Reshaping an antibody interface against a RelE/ParE family toxin

The target was a RelE/ParE family toxin from a type II toxin-antitoxin system of Campylobacterales. The site on it was a largely helical surface, with hydrophobic side chains bordered by charged and polar ones.

Target sequence: MTDYVLEFHPSALKELKKLDNQIQNFVIISIEIFINSYSVEYENEMVKSSKIKKLKGKWQGFFRLRLRNYRVIYEKIDNKLVIHIVRIAHRKEVY

The binder was an antibody Fv, starting from these heavy and light chains: VH: QVQLVESGGGVVQPGRSLRLSCAASGFTDSNYYMHWVRQAPGKGLEWVALINVARGSQYYADSVKGRFTISRDNSKNTVYLQVNTLRAEDTALYYCARSGKGKRSPVLSLGYYWGQGTLVTVSS VL: QSVLTQPPSVSAAPGQMVTISCSGSSSNIGVLGVSWYQHLPGTAPKLLIYDNNKRPSGIPDRFSGSKSGTSVTLGITGLQTGDEADYYCGTYDYSLDALVFGGGTKLTVL

In silico complex, binder last:
């Protein structure tokens, strides 16, 4: 019976608040579904299907979750079962 | 005892609007998901929308996105579905369904409690 | 067409056993919990099974659920005429970002 805690980095919260209300709601609900369903098997399957990408380089230890046209970068804080959201961005920000 | 009572259905012409209500009682929980699920004549169940009543977060099926709006009034323990720009294919019996305890996968147990439904008929 | 496939109908005599299948994929049943609902037309749907094999309070143990790979099965033993209903599986699909139901299975008793 393990519940993950959702936390937002201040910069991710600012990015979230800039989105249209309907998109904010979609992103929040999608993250809640992901957290409430989280297991290592679930995450691994989403990596295999490219719904999640394990990031490399200076982002090592971070993950990128794809939510339709949006990307959510998060990390897991091991011993507290915390999902820490650090970025939320549209895949085509310059567009 | 948990009870959900839908209302607000009726017969309307295409392009018109209705507001459906789901009045909830019999529990003290203030943080749960309410879903709308519909069933067209001769068809199966179709998920329509959800709202987290504590946070107000909402999400919609693609078939109704942009036309339907889910909302809530927590002082009345009531969730609403505003159904705009109605089409013939929106004809259905509309149920509200409340999530259970909310541990692992509360969204997946969307309908721990169900109402009896309210009928929307879109007819010219 | 749902991404969850159920047989359109099944039948058996009172006292017998029946199973109802629900086939999905690795983006839904393969990694997520599945619920089963009983629906007698004219009444509210009723949760029978959640999280693949758990029964809510008040559901008799002659209803059971199991999961194998990307499929789940509802088992009903000791069939009664009151079990005649439509049965739906439901879960979330992370590829569609949507809640999905199977097409339903009509159970006829006799």
């Amino acid at each position: 019976m393990t519940d993950y805690v959702l936390e937002f980095h201040p910069s991710a919260l600012k990015e979230l608040k800039k989105l249209d209300n309907q998109i904010q709601n979609f992103v929040i609900i999608s993250i809640e579904i992901f957290i409430n369903s989280y297991s290592v098997e679930y995450e691994n399957e989403m990596v295999k299907s490219s719904k999640i990408k394990k990031l490399k380089g200076k982002w090592q230890g971070f993950f990128r979750l794809r939510l339709r046209n949006y990307r959510v970068i998060y990390e897991k804080i091991d011993n507290k079962l915390v999902i820490h959201i650090v970025r939320i961005a549209h895949r085509k920000e310059v567009y | 005892q948990v009870q959900l009572v839908e209302s607000g259905g009726g017969v309307v012409q295409p392009g018109r609007s209705l507001r459906l209500s789901c009045a909830a009682s019999g529990f003290t929980d203030s943080n749960y998901y309410m879903h709308w699920v519909r069933q067209a004549p001769g068809k199966g169940l179709e998920w329509v929308a959800l709202i987290n009543v504590a946070r107000g977060s909402q999400y919609y099926a693609d078939s109704v996105k942009g036309r339907f709006t889910i909302s809530r009034d927590n002082s009345k323990n009531t969730v609403y579905l505003q159904v705009n720009t109605l089409r013939a294919e929106d004809t259905a019996l509309y149920y509200c369904a409340r999530s259970g305890k909310g541990k692992r996968s509360p969204v997946l147990s969307l309908g721990y409690y169900w109402g009896q439904g309210t009928l929307v008929t879109v007819s010219s | 067409q749902s991404v969850l496939t159920q047989p359109p109908s099944v039948s058996a005599a009172p006292g017998q056993m029946v199973t109802i299948s629900c086939s999905g994929s690795s983006s839904n049943i393969g990694v997520l919990g599945v619920s089963w609902y009983q629906h007698l037309p004219g009444t509210a749907p009723k949760l029978l099974i959640y999280d693949n094999n758990k029964r809510p309070s008040g559901i008799p143990d002659r209803f059971s659920g199991s999961k194998s790979g990307t499929s789940v099965t509802l088992g009903i033993t000791g069939l009664q005429t009151g079990d005649e209903a439509d049965y739906y599986c439901g879960t979330y699909d992370y590829s569609l970002d949507a809640l999905v139901f199977g097409g339903g299975t009509k159970l006829t008793v006799l």

Binding was never measured; every structure and outcome here was computed. Residues are numbered sequentially along each chain, rather than by an antibody convention, and binder residues are labelled heavy or light.

In the starting model, heavy Leu50, Ser57 and Tyr59 gathered around target Ile29, while heavy Val107 and light Tyr92 lay against target Ile33. Heavy Tyr33 and Arg55 held target Glu32 through a hydrogen bond and a salt bridge. Each trial was built on and compared with the working design, the best one so far, beginning with this antibody.

Trial 1 put tryptophan in place of heavy Ser57 and leucine in place of heavy Ser105, and with these introduced, the predicted affinity fell. The first serine had rested on target Ile29, and the second had grazed target Asn36 and Ser37. The variant could not be placed reliably on the target. Two bulky hydrophobic groups may have crowded the interface, but neither could be blamed alone, and both were dropped.

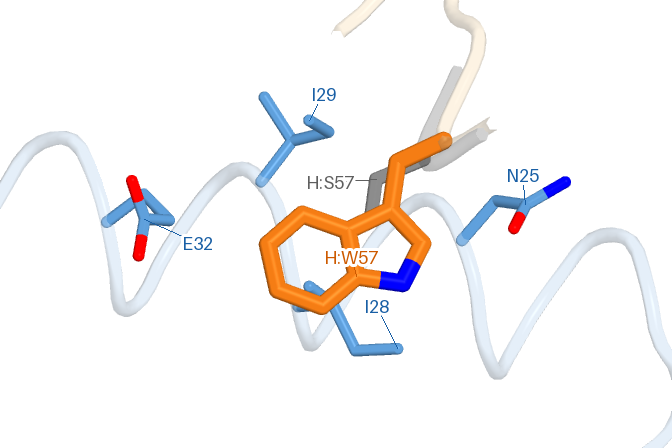
Tryptophan in place of heavy Ser57, with the old side chain gray, the new one orange, and target Asn25, Ile28, Ile29 and Glu32 blue. Each close-up shows one of several predicted models, with close polar atoms joined by dashes; the text counts only contacts that most of the models share.

In trial 2, tryptophan in place of heavy Tyr33 and serine in place of light Tyr94 made the modelled binding far weaker. Heavy Tyr33 had hydrogen-bonded to target Glu32. Light Tyr94 had touched target Tyr42, Glu45, Met46 and Lys51 and hydrogen-bonded to target Ser49. No dependable structure emerged, though serine was probably too small to cover that patch and the tryptophan may have added to the harm. Neither was kept.

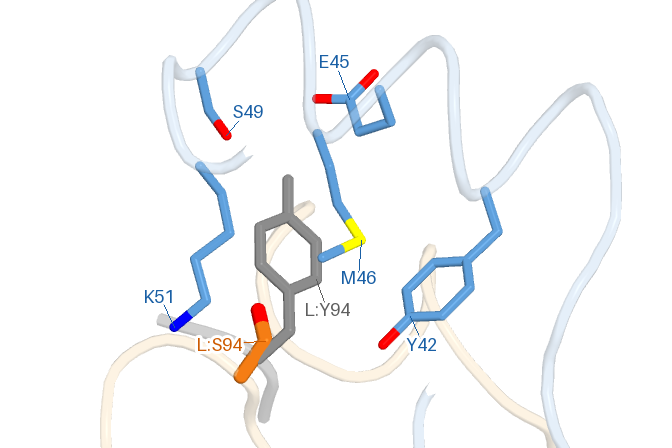
Serine in place of light Tyr94, overlaid on the earlier pose beside target Tyr42, Glu45, Met46, Ser49 and Lys51.

The trial 3 variant, with phenylalanine in place of heavy Tyr33 and tryptophan in place of light Tyr92, was predicted to bind about as well as the working design. Lacking a hydroxyl, phenylalanine gave up the hydrogen bond to target Glu32 and leaned on target Ile29, while tryptophan preserved the contact with target Ile33. Gains and losses elsewhere may have cancelled. Together these aromatic replacements seemed tolerable, but they were not adopted.

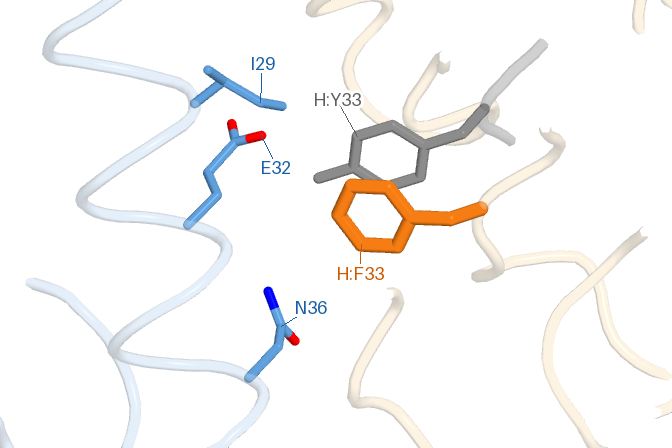
Phenylalanine in place of heavy Tyr33, near target Ile29, Glu32 and Asn36.

In trial 4, the complex bearing threonine in place of heavy Gly56 and glutamate in place of light Leu96 was predicted to be looser. The glycine had only brushed target Asn25, the leucine had made no lasting contact, and the new pose was uncertain, so contacts did not explain the loss. The working design stood.

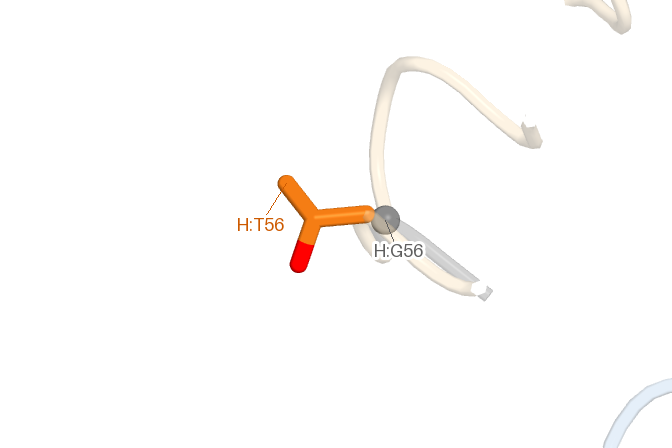
Threonine in place of heavy Gly56, with no target residue near enough to be drawn.

With alanine in place of heavy Val107 in trial 5, the complex was expected to form about as readily as before. Valine had touched target Ile33, whereas the shorter alanine had no consistent partner. That contact apparently contributed little at this stage, and valine stayed.

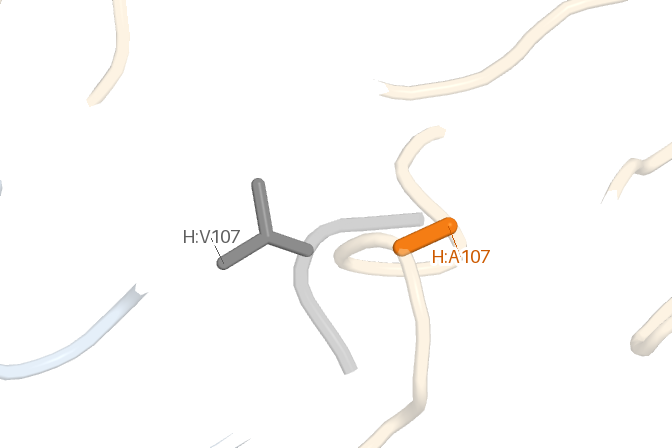
Alanine in place of heavy Val107, with the old binder overlaid on the new pose and no target residue close enough to show.

Checked in silico in trial 6, proline in place of light Leu96 with asparagine in place of light Asp97 looked like a downgrade. The leucine had had no regular partner, but the aspartate had formed a salt bridge with target Lys51. No trustworthy pose was found. Losing the charge or constraining the loop with proline could each have been responsible, and the pair was set aside.

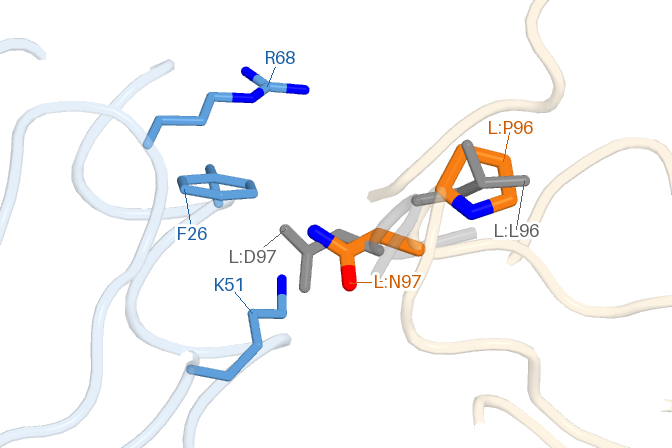
Asparagine in place of light Asp97 and proline in place of light Leu96, with target Phe26, Lys51 and Arg68.

With phenylalanine in place of heavy Leu50 and isoleucine in place of light Tyr92 in trial 7, the computed affinity fell sharply. The original residues had met target Ile29 and Ile33 respectively, a helical turn apart, and the variant found no convincing position. Reshaping both side chains may have spoiled the fit to this ridge, even though both replacements were hydrophobic. They were discarded.

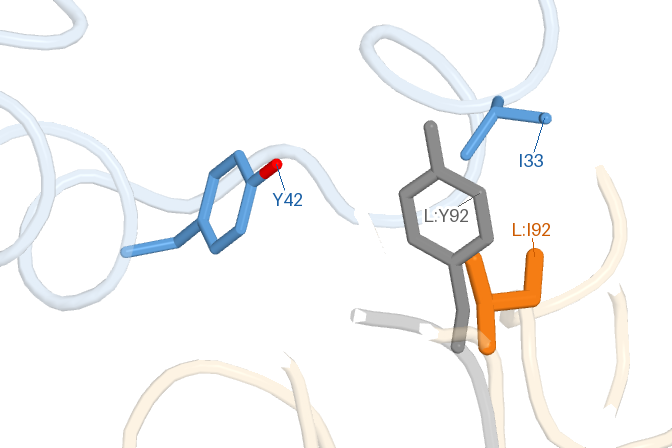
Isoleucine in place of light Tyr92, near target Ile33 and Tyr42.

In trial 8, phenylalanine in place of heavy Leu50, now alone, made predicted binding weaker. The pose was again unresolved, but a rigid ring plausibly fitted against target Ile29 less well than leucine, which was retained. The loss was smaller than in trial 7, suggesting that isoleucine at light position 92 had done additional damage there.

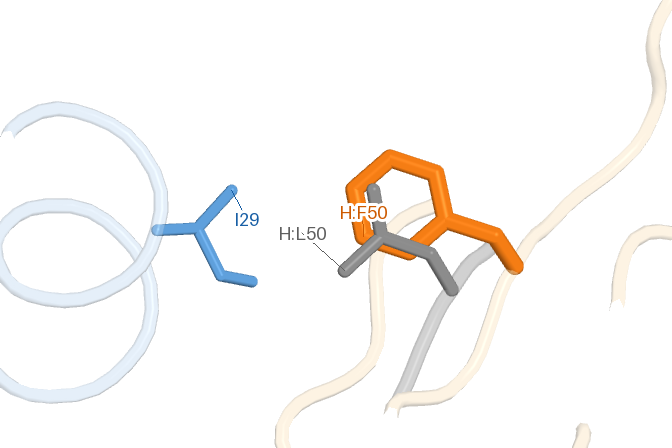
Phenylalanine in place of heavy Leu50, beside target Ile29.

The trial 9 variant, with glutamine in place of heavy Tyr33, was expected to bind less avidly than the working design. Glutamine could in principle have replaced the hydrogen bond to target Glu32, but no reliable structure showed whether it did. Since phenylalanine had been tolerated in trial 3, the ring may have mattered more than the polar group. Tyrosine remained.

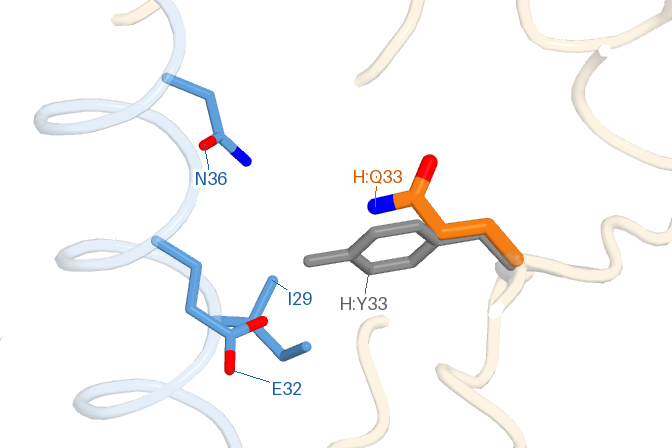
Glutamine in place of heavy Tyr33, overlaid on the earlier pose with target Ile29, Glu32 and Asn36.

In trial 10, the complex bearing glutamate in place of light Asp97 was modelled as about as tight as before. The longer acid kept the salt bridge to target Lys51, while one between heavy Asp62 and target Arg68 disappeared at no evident cost. Either acid seemed to serve, and the working design kept aspartate.

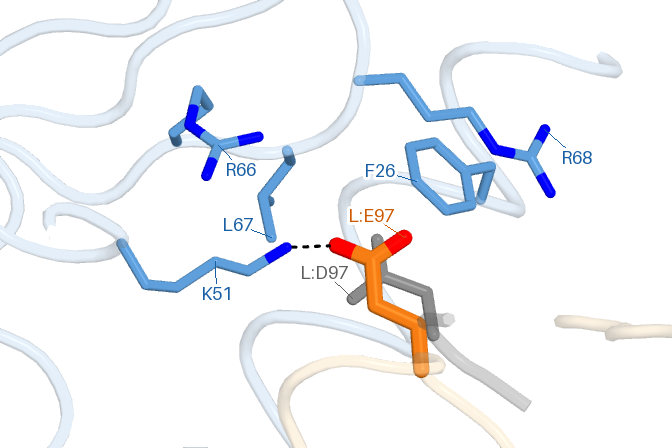
Glutamate in place of light Asp97, with target Phe26, Lys51, Arg66, Leu67 and Arg68.

Given leucine in place of heavy Pro106 and tryptophan in place of light Tyr94 in trial 11, the binder was predicted to form its complex more readily. Leucine, like proline, merely skimmed target Asn36. Tryptophan kept the tyrosine's contacts with target Met46 and Lys51 but traded target Tyr42, Glu45 and Ser49 for Ser30, Ile33, Phe34 and Leu67. This more hydrophobic patch suited a broad indole ring, making it the likelier source of the gain, although neither substitution was tested alone. Elsewhere, heavy Arg104 gained a salt bridge to target Asp3, light Asp97 lost its bridge to target Lys51, and heavy Ser57 eased off target Ile29. Both substitutions entered the working design.

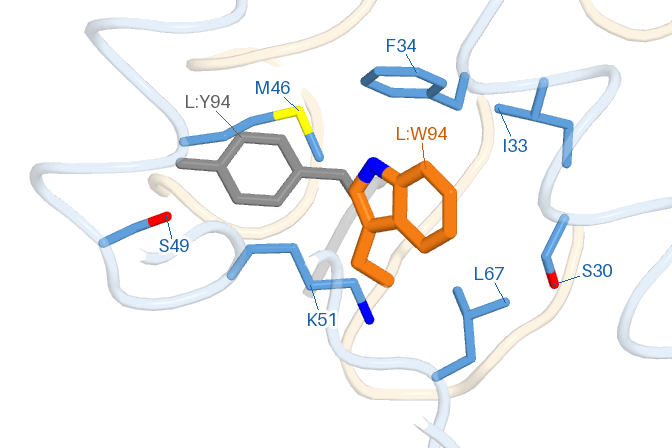
Tryptophan in place of light Tyr94, among target Ser30, Ile33, Phe34, Met46, Lys51 and Leu67.

In trial 12, lysine in place of heavy Arg104 with isoleucine in place of heavy Val107 looked like an upgrade in silico. Arginine had lain against target Met1 and paired with target Asp3, whereas lysine made only glancing contacts. Isoleucine met target Ile33, as valine had. Its extra carbon may have filled the space better, but the contacts did not clearly account for the gain. Both were carried forward.

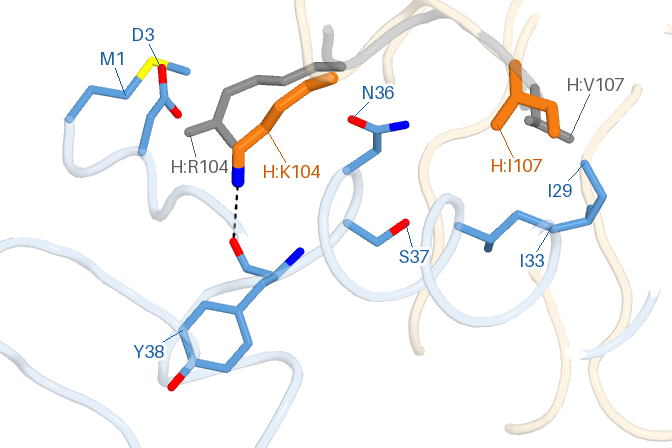
Lysine in place of heavy Arg104 and isoleucine in place of heavy Val107, with target Met1, Asp3, Ile33 and Asn36.

With leucine in place of heavy Ile107 and lysine in place of light Tyr92 in trial 13, the predicted affinity dropped steeply. Both outgoing residues had pressed against target Ile33, and the variant had no well-defined pose. Burying a charge beside that nonpolar side chain was a plausible penalty, though leucine's different branching could also have contributed. Neither was adopted.

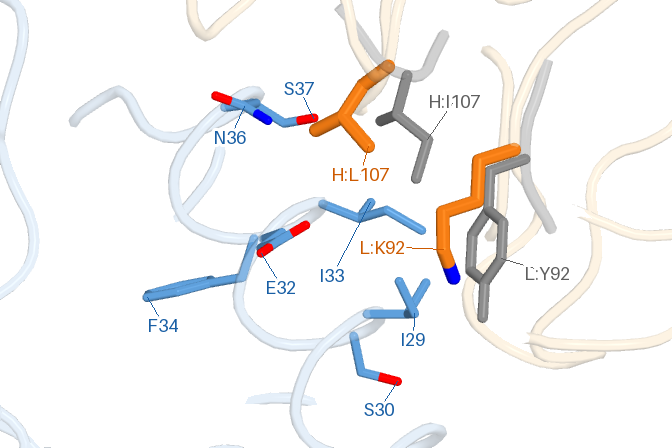
Leucine in place of heavy Ile107 and lysine in place of light Tyr92, overlaid on the earlier pose near target Ile29, Ile33 and Asn36.

In trial 14, lysine in place of heavy Arg55 and glycine in place of heavy Ile107 made computed binding much weaker. Lysine preserved the salt bridge to target Glu32, but glycine lost the contact with target Ile33. The binder shifted, gaining light chain contacts with target Glu41 and Glu45 while light Trp94 came away from target Ser30 and Ile33. Because alanine had earlier been tolerated at heavy position 107, lost packing alone was a doubtful explanation. Glycine's flexibility, the altered surroundings or the lysine may have mattered. The working design was unchanged.

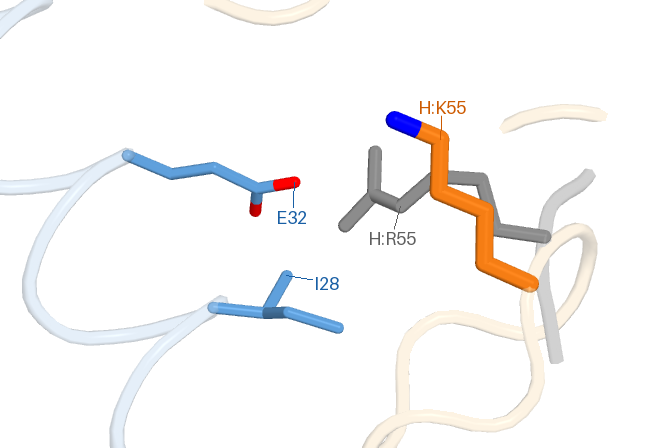
Lysine in place of heavy Arg55, beside target Ile28 and Glu32.

The trial 15 variant, with asparagine in place of heavy Ser57, was predicted to bind more avidly than the working design. Serine had by now been only lightly touching target Asn25, Ile28 and Ile29. Asparagine hydrogen-bonded to target Asn25 and settled against target Ile28, while heavy Leu108 gained contact with target Asn36. The amide apparently supplied useful reach without the bulk of the tryptophan in trial 1. This substitution joined the working design.

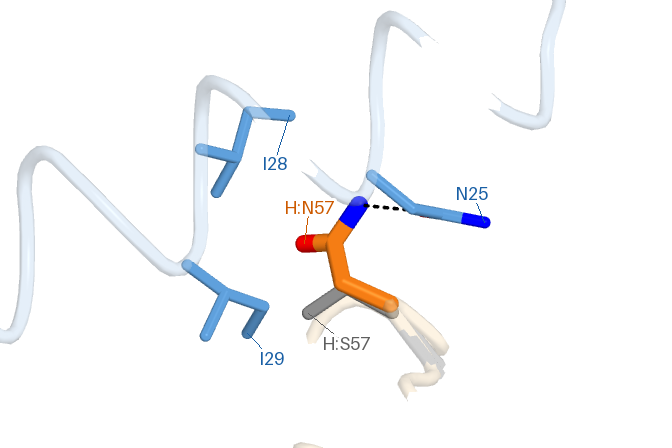
Asparagine in place of heavy Ser57, with target Asn25, Ile28 and Ile29.

In trial 16, the complex bearing asparagine in place of light Tyr92 was predicted to be far looser. Tyrosine had covered target Ile33, and without it no credible pose was obtained, so it stayed. This single substitution suggested a need for a large aromatic face, consistent with the tolerated tryptophan and the poor variants containing isoleucine or lysine here.

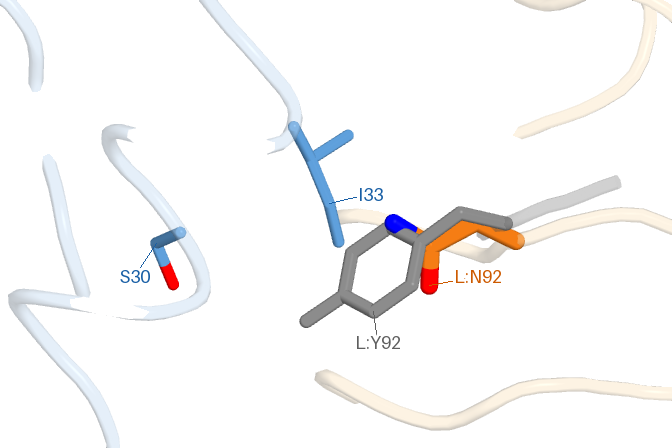
Asparagine in place of light Tyr92, near target Ser30 and Ile33.

The best design overall came from trial 15 and carried heavy Asn57, Lys104, Leu106 and Ile107 with light Trp94. It was predicted to bind far better than the starting antibody, and its interface was modelled with confidence.

Final sequences: VH: QVQLVESGGGVVQPGRSLRLSCAASGFTDSNYYMHWVRQAPGKGLEWVALINVARGNQYYADSVKGRFTISRDNSKNTVYLQVNTLRAEDTALYYCARSGKGKKSLILSLGYYWGQGTLVTVSS VL: QSVLTQPPSVSAAPGQMVTISCSGSSSNIGVLGVSWYQHLPGTAPKLLIYDNNKRPSGIPDRFSGSKSGTSVTLGITGLQTGDEADYYCGTYDWSLDALVFGGGTKLTVL

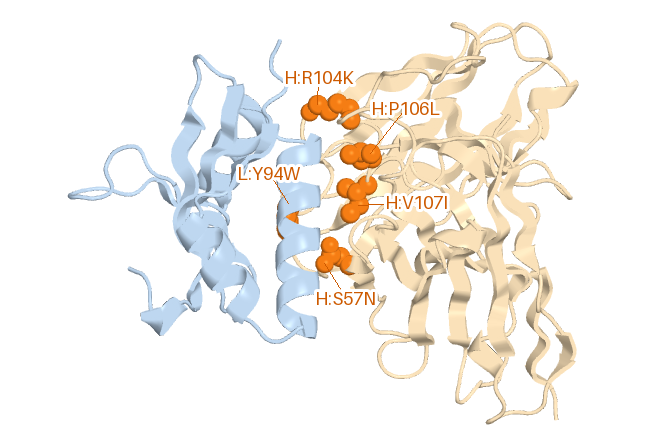
The whole final complex, with the target pale blue, the binder pale orange and the side chains that differ from the start as orange spheres.

For this target, the predictions favored close hydrophobic cover of the helix carrying target Ile29 and Ile33. That meant leucine at heavy position 50, a tyrosine-sized ring at heavy 33 and an aromatic ring at light 92. Tryptophan at light 94, reaching target Phe34 and Met46, and isoleucine at heavy 107 completed the cover, although each arrived with a second substitution.

Around this core, the favored design placed polar partners: an amide at heavy 57 for target Asn25, a positive charge at heavy 55 for target Glu32, and an acid at light 97, which ended up paired with target Arg68. The predictions argued most directly against phenylalanine at heavy 50 and polar amides replacing the rings at heavy 33 or light 92. Paired substitutions also cautioned against other nonaromatic residues at light 92, a small side chain at light 94, great bulk at heavy 57 and glycine at heavy 107.